# Side-chain recognition between a minibinder and a Clp R domain protein

The target was a Clp R domain-containing protein from Actinomycetospora.

Target sequence, possibly a single domain: MPIDRSAAGSWAGLTAAREHAAAQGASSVGTQHVLLALLRREAVESGTVLRGAGADTPAVVAALQGITGVGARPHPVPVERVSVSPRVGALLRRASAGTDAPTDLGVLGQLLEEGGEPSLAHLVLTSLGARRRALVALRGATAAAAVGHEGGELVPG

Starting minibinder: MSKMEQLIAANERSRAGEISTAEQLREFAEIMGIKVTPEEIKKAERKAPTGDFANLLENILARQ

Predicted structure:
Amino acid sequence: MPIDRSAAGSWAGLTAAREHAAAQGASSVGTQHVLLALLRREAVESGTVLRGAGADTPAVVAALQGITGVGARPHPVPVERVSVSPRVGALLRRASAGTDAPTDLGVLGQLLEEGGEPSLAHLVLTSLGARRRALVALRGATAAAAVGHEGGELVPG
Amino acid sequence: MSKMEQLIAANERSRAGEISTAEQLREFAEIMGIKVTPEEIKKAERKAPTGDFANLLENILARQ
């Protein structure tokens, strides 16, 4: 099956991120929508890290509303009109370094480690006191995944 | 007062009608140490409070 060779288009969570953006009346996917996608039920590993750090979906939504005001009365846009912002595109490319498709944990790692410049996701997680706790939990989850792969194959990083 | 407390307070004032969405963008940028353009001010006036206003905030953060 042909796959979009752009790493940004191959992340499984991107559909959920676009849905969150559309529901909030945003014409592009921002880091806040990536964060919400990583909390979806199907994103088991990243959701476990985030919820354990105190950043569950209601807390993230409330923090986002507290910083931006978004969420009081959204005017949804059609999901097919939602693009991927350059910042999210770059984040997804970093998460897929050496692979065709980033994993949810890889995307979460890039979301938490974005350079010296904060994103909305960073601000939300910081407001919840969750960013450092999530980083610690992510390192544990990544180490467990690496052990699982040692038994069968090398996973490019 | 932390940057986060300042950002939240500015949003509360904007939601209360004490400052406009354009003033909120200016305060956000000032708190974060980022310059905003007249075009960004115009966008803020049209977008508030929508998901595109949040994306505007995200975009100004991304400049540095």

Nothing here was measured; every structure and every effect on binding was computed.

## Helix 4 and its neighbours

The first step paired Q24T with G51N, and this variant was predicted to bind far less tightly than the starting design, which remained the parent sequence. The binder's Q24, in helix 2, had only grazed target I67 and T68, while G51 in helix 4 had formed a backbone-to-backbone hydrogen bond with the target's own Q24. The variant could not be placed reliably on the target. Glycine lets backbones approach closely and asparagine may have obstructed that approach, although the swaps were not tested separately.

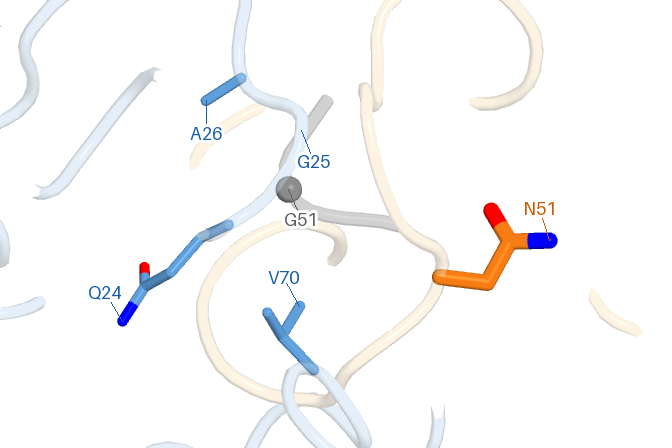
Binder swap G51N laid onto the earlier pose, with the old residue gray, the new one orange, and target Q24, G25, A26 and V70 blue. Throughout, dashed lines are the polar contacts of just the one model drawn; the description keeps to bonds found in a majority of the models.

Binding was next modelled for M4K in helix 1, and the swap hurt it. Methionine had rested against target L123 and S127, whereas lysine kept only S127. Binder L7 and I8 gained contacts, while N11 and Q64 lost some. A charged side chain was probably a poor partner for the nonpolar target leucine.

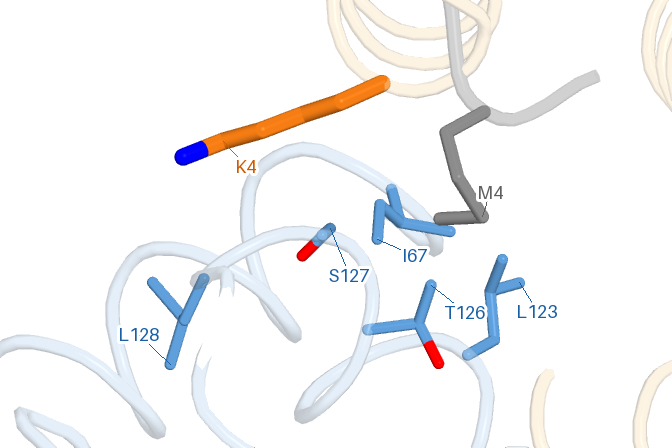
Binder swap M4K with target I67, L123, T126, S127 and L128.

With I8M and L61R, the predicted association deteriorated sharply. Binder position 8 in helix 1 skimmed target G66 and I67 both before and after. In helix 4, L61 had nestled against target P118, S119 and L120, but arginine lay against target E117 instead, and binder N11, F28 and L57 all lost packing contacts. Giving up the leucine's nonpolar fit seemed the likelier cause, though I8M could not be excluded.

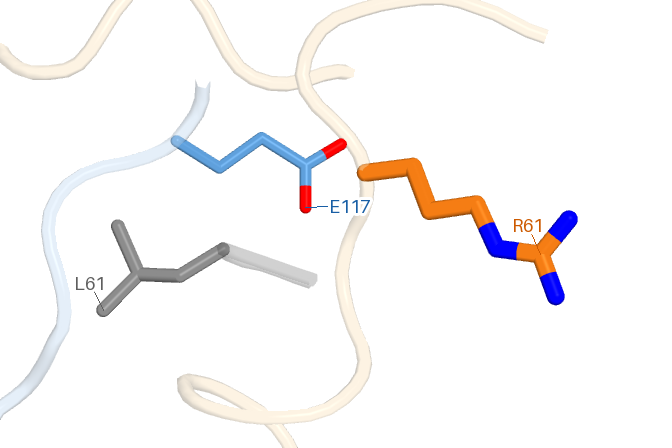
Binder swap L61R beside target E117, with the old binder laid onto the new pose.

## Around the rim of the interface

The P38D swap in helix 3 was expected to leave the binder about as able to bind as before. Neither residue held a lasting contact with the target, which probably explained the tolerance. Binder N11 lost its packing against target T68 at no evident cost, and the swap was not kept.

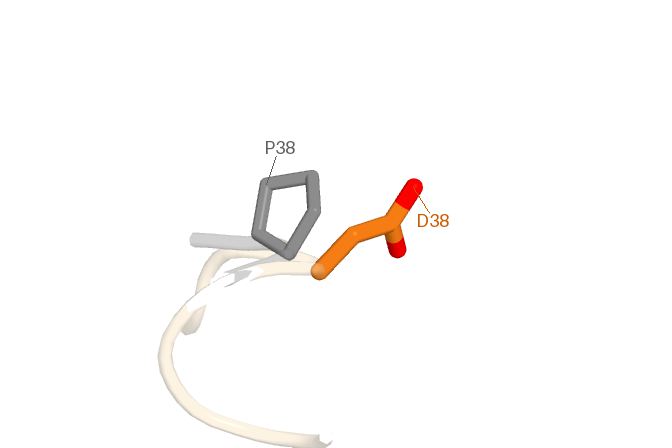
Binder swap P38D, with no target residue near enough to draw.

When N59D was introduced, modelled binding held roughly steady. Although position 59 lay in helix 4 beside binder E58, neither its amide nor the replacement acid engaged the target consistently. The parent sequence stayed unchanged.

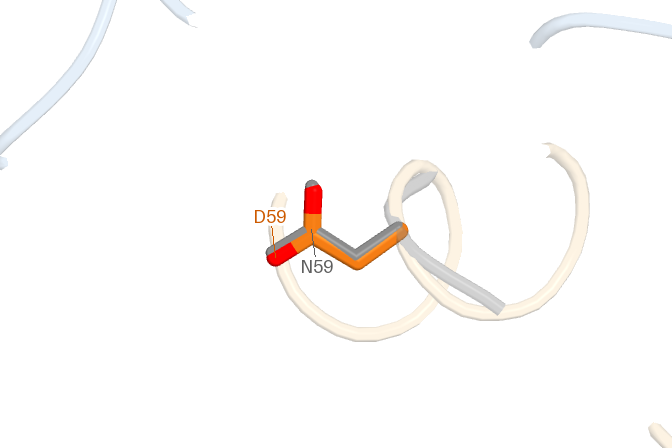
Binder swap N59D, with no target residue within drawing range.

## The face against the target's loops

A variant carrying R15K, D52K, F53W and L61E was predicted to bind much less tightly than the parent sequence. Binder D52 had hydrogen-bonded to the backbone and side chain of target S27, and L61 had covered the target's P118–L120 stretch. Binder R15 in helix 1 and F53 in helix 4 had made only glancing contacts. No dependable complex emerged afterwards. Lysine cannot accept hydrogen bonds as aspartate does, and glutamate is costly to bury, so either swap could have contributed.

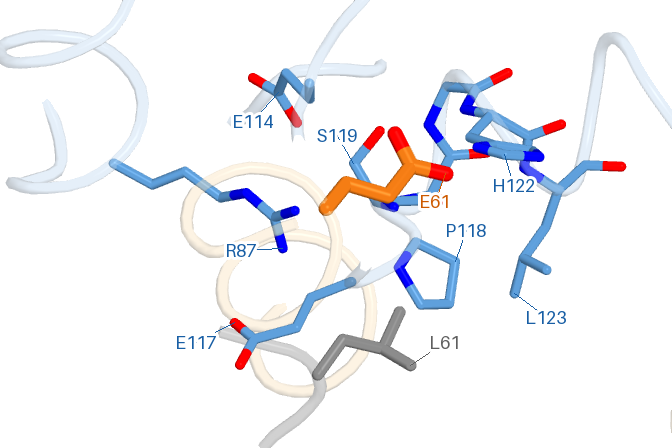
Binder swap L61E laid onto the earlier pose, among target residues including R87, E117, P118, S119, L120 and L123.

Binding was then computed for N55Y with L61M, a pair that hurt it badly. Binder N55 had hydrogen-bonded to target Q32 and to both backbone and side chain of S28. In the variant the binder shifted, tyrosine leaned on target R73, and methionine retained only target L120 from the leucine's partners. The aromatic ring probably could not fit the small amide's polar site, but its share of the loss was not isolated.

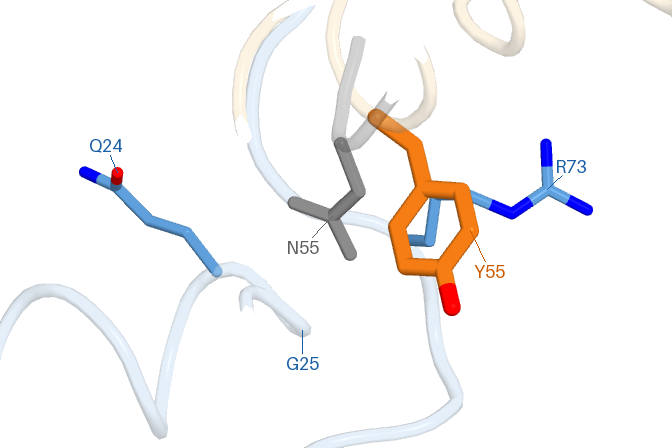
Binder swap N55Y near target Q24, G25 and R73, with the old binder laid onto the new pose.

With E58S alone, the modelled association weakened greatly. The glutamate had hydrogen-bonded to the backbones of target T31 and L120 and to the T31 hydroxyl, while also lying against target R87. Serine merely brushed target A26 in a displaced complex, and binder N11 lost its bonds to the backbones of target Q65 and G69. The carboxylate thus appeared to be an anchor, bridging two target segments as a small neutral hydroxyl could not.

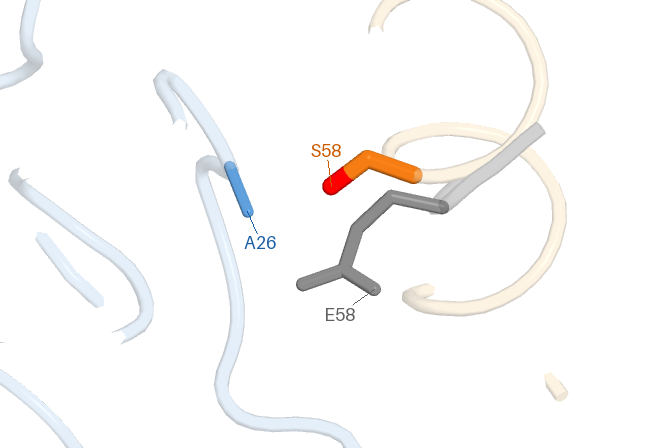
Binder swap E58S near target A26, with the old binder laid onto the new pose.

Together, R15H, M32F, A54Y and N55M were predicted to leave the binder far less able to bind. Histidine reached target V70, phenylalanine in helix 2 settled on target P118 and L123, and tyrosine added a hydrogen bond to target T68, which alanine had simply packed against. Methionine lay along target S28, V29 and G30 without the asparagine's hydrogen bonds. Losing those bonds, or crowding the interface, may have outweighed the added contacts.

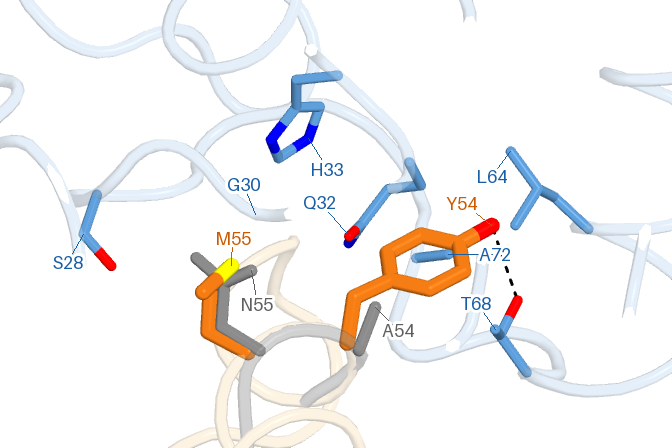
Binder swaps N55M and A54Y with target S28, G30, Q32, H33, L64, T68 and A72.

## Around target T68

Introducing I8A, R15Q, P49A and L57A gave looser predicted binding. Binder positions 8 and 15 remained marginal, while the alanines at loop position 49 and helix 4 position 57 gave up contacts with target G69 and T68, respectively. Some packing appeared elsewhere, but binder G51 and D52 lost bonds to the target backbone. Trimming several side chains at once may have left helix 4 less well supported.

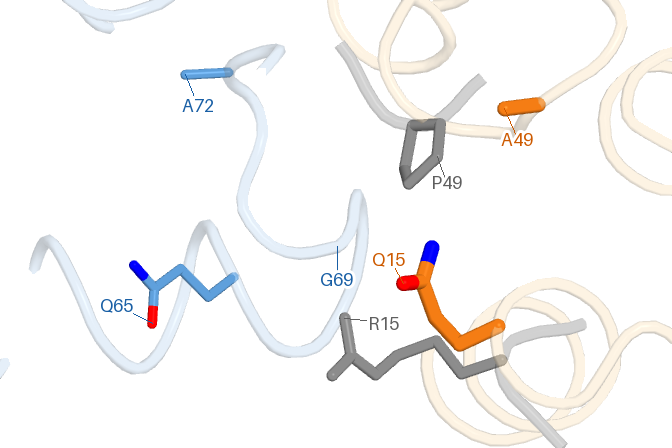
Binder swaps R15Q and P49A with target Q65, G69 and A72.

The variant combining F53Y and Q64V was computed to bind far less tightly than the parent sequence. Either ring at binder position 53 only skimmed target T68, and valine at the binder's C terminus lost the glutamine's contact with target E117. These modest changes did not explain so large a drop.

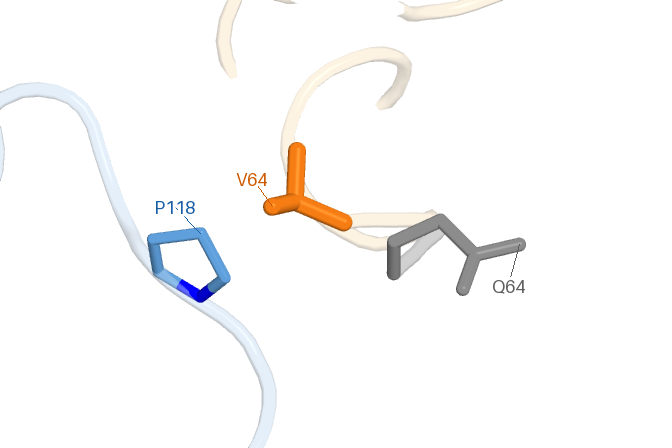
Binder swap Q64V near target P118, with the old binder laid onto the new pose.

The next step evaluated L57M, which helped predicted binding and entered the parent sequence. Both side chains packed against target T68, and binder N11 lost its contact with that residue, so no new partner accounted for the gain. The flexible, unbranched methionine may simply have fitted the surface better.

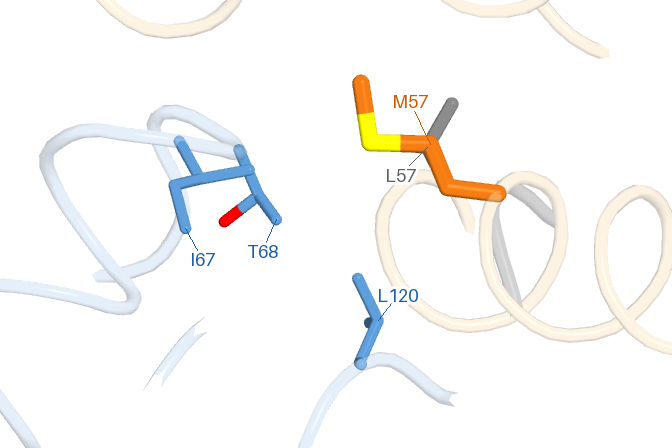
Binder swap L57M with target I67, T68 and L120.

## Polar contacts along helix 4

With G51A on this new parent sequence, the predicted association deteriorated severely. Alanine pressed against target G25 and A26, but the backbone hydrogen bond to target Q24 disappeared, as did the packing of binder D52 on target A26. Even a methyl group seemed too much here, consistent with the earlier variant containing G51N.

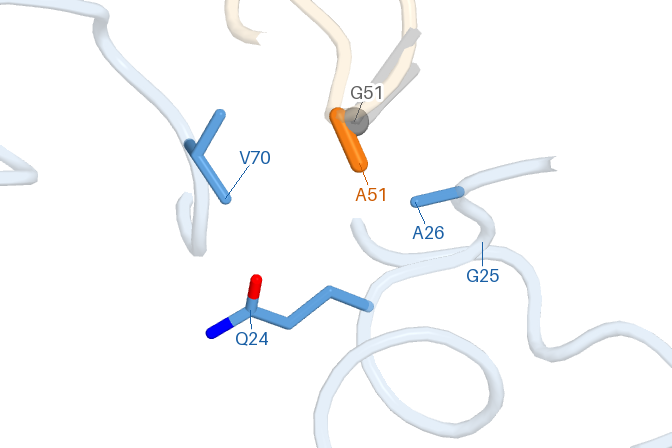
Binder swap G51A with target Q24, G25, A26 and V70.

The combination of N11V, D52N, A54E and A62P was expected to leave the binder much less able to bind. In helix 1, N11 had hydrogen-bonded to the backbones of target Q65, G66 and G69. Binder D52 had bonded to target S27, while A54 and A62 had touched target T68 and R87, respectively. The variant had no trustworthy placement. Valine lacks a polar side chain, glutamate adds bulk and charge, and proline disrupts helices, so several causes were plausible.

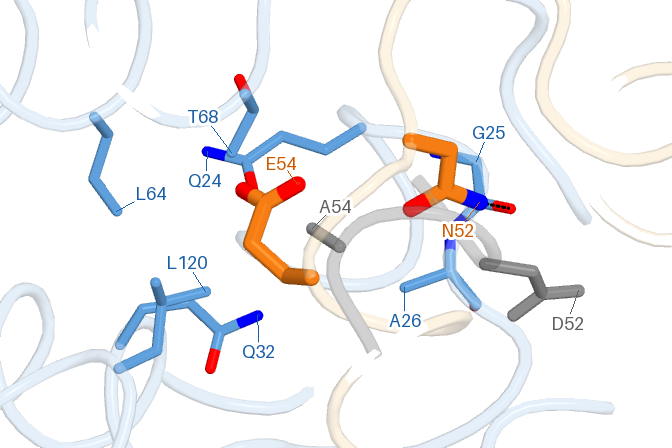
Binder swaps A54E and D52N with target Q24, G25, A26, Q32, L64, T68 and L120.

When E40D and E58D were introduced, modelled binding tightened, and both joined the parent sequence. Binder position 40 in helix 3 had no stable target contact in either form. D58 preserved the glutamate's hydrogen bonds to target T31 and L120, and added a salt bridge and a backbone hydrogen bond with target R87. The shorter acid plausibly placed its charge better, although a contribution from E40D could not be ruled out.

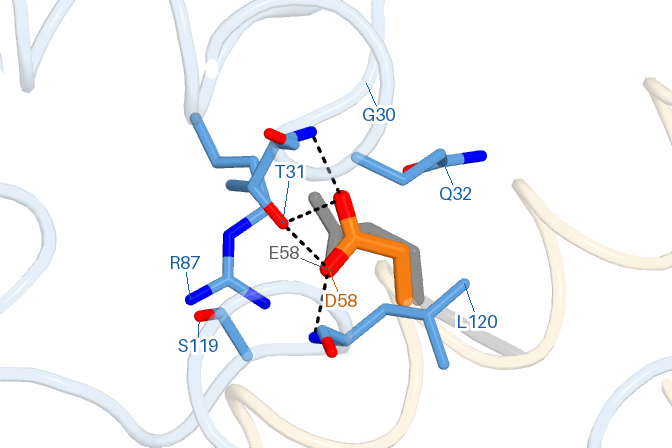
Binder swap E58D with target G30, T31, Q32, R87, S119 and L120.

## The helix 1 flank and helix 3

The variant with M4V, R15M, K42E and E45N was predicted to bind more tightly than the parent sequence, and all four swaps were kept. V4 sat against target T126 and S127, where methionine had met L123 and S127. Binder position 15 still only grazed the target, and positions 42 and 45 in helix 3 made no persistent contact. Binder N11, D52 and A62 gained packing on target T68, S27 and R87, respectively. The binder may have seated more snugly, but no single swap could be credited.

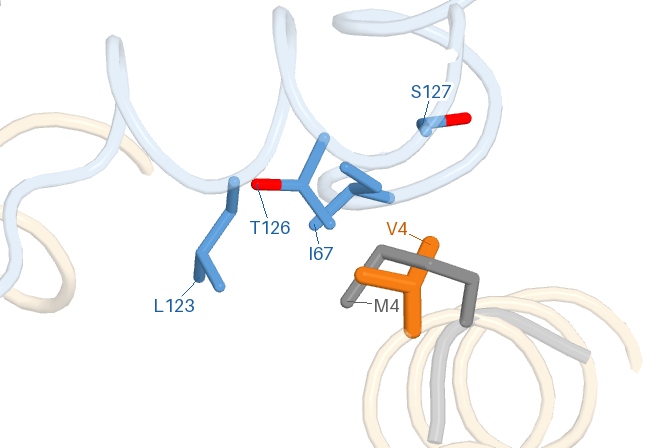
Binder swap M4V with target I67, L123, T126 and S127.

## The interface as a whole

The best design carried M4V, R15M, E40D, K42E, E45N, L57M and E58D. Its interface was modelled with confidence, and it was predicted to bind far better than the starting design.

Final sequence: MSKVEQLIAANERSMAGEISTAEQLREFAEIMGIKVTPEDIEKANRKAPTGDFANLMDNILARQ

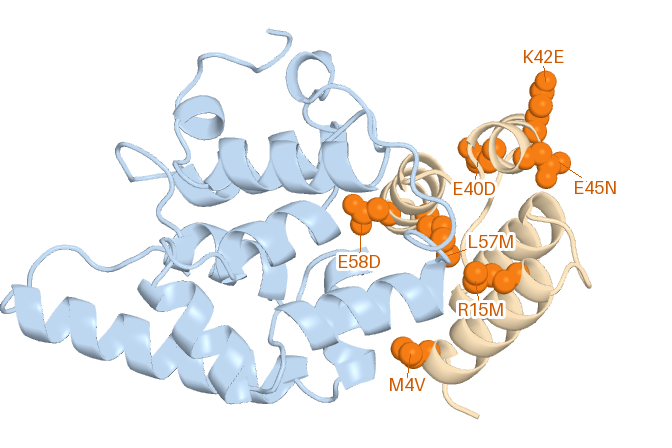
The whole final complex, with the target pale blue, the binder pale orange, and side chains that differ from the start as orange spheres.

The predictions favored a binder whose helix 4 met the target with compact, well-placed polar groups. Single swaps gave the clearest support to glycine at 51, for the backbone bond to target Q24, and to an acid at 58, between target T31, R87 and L120. The best design used aspartate there. Combined swaps suggested keeping binder D52 for target S27, N55 for target S28 and Q32, and N11 in helix 1 for the target backbone at Q65, G66 and G69.

Around those bonds, the predictions favored moderate nonpolar side chains on the binder: methionine at 57 against target T68 and, less certainly, leucine at 61 near target P118, valine or methionine at 4 near target S127, and alanine at 54 and 62. They argued against any side chain at binder position 51, serine at 58, lysine at 4 and, with less direct support, charge at 61 or bulk at 55. In these models, extra packing never made up for the loss of the helix 4 hydrogen bonds.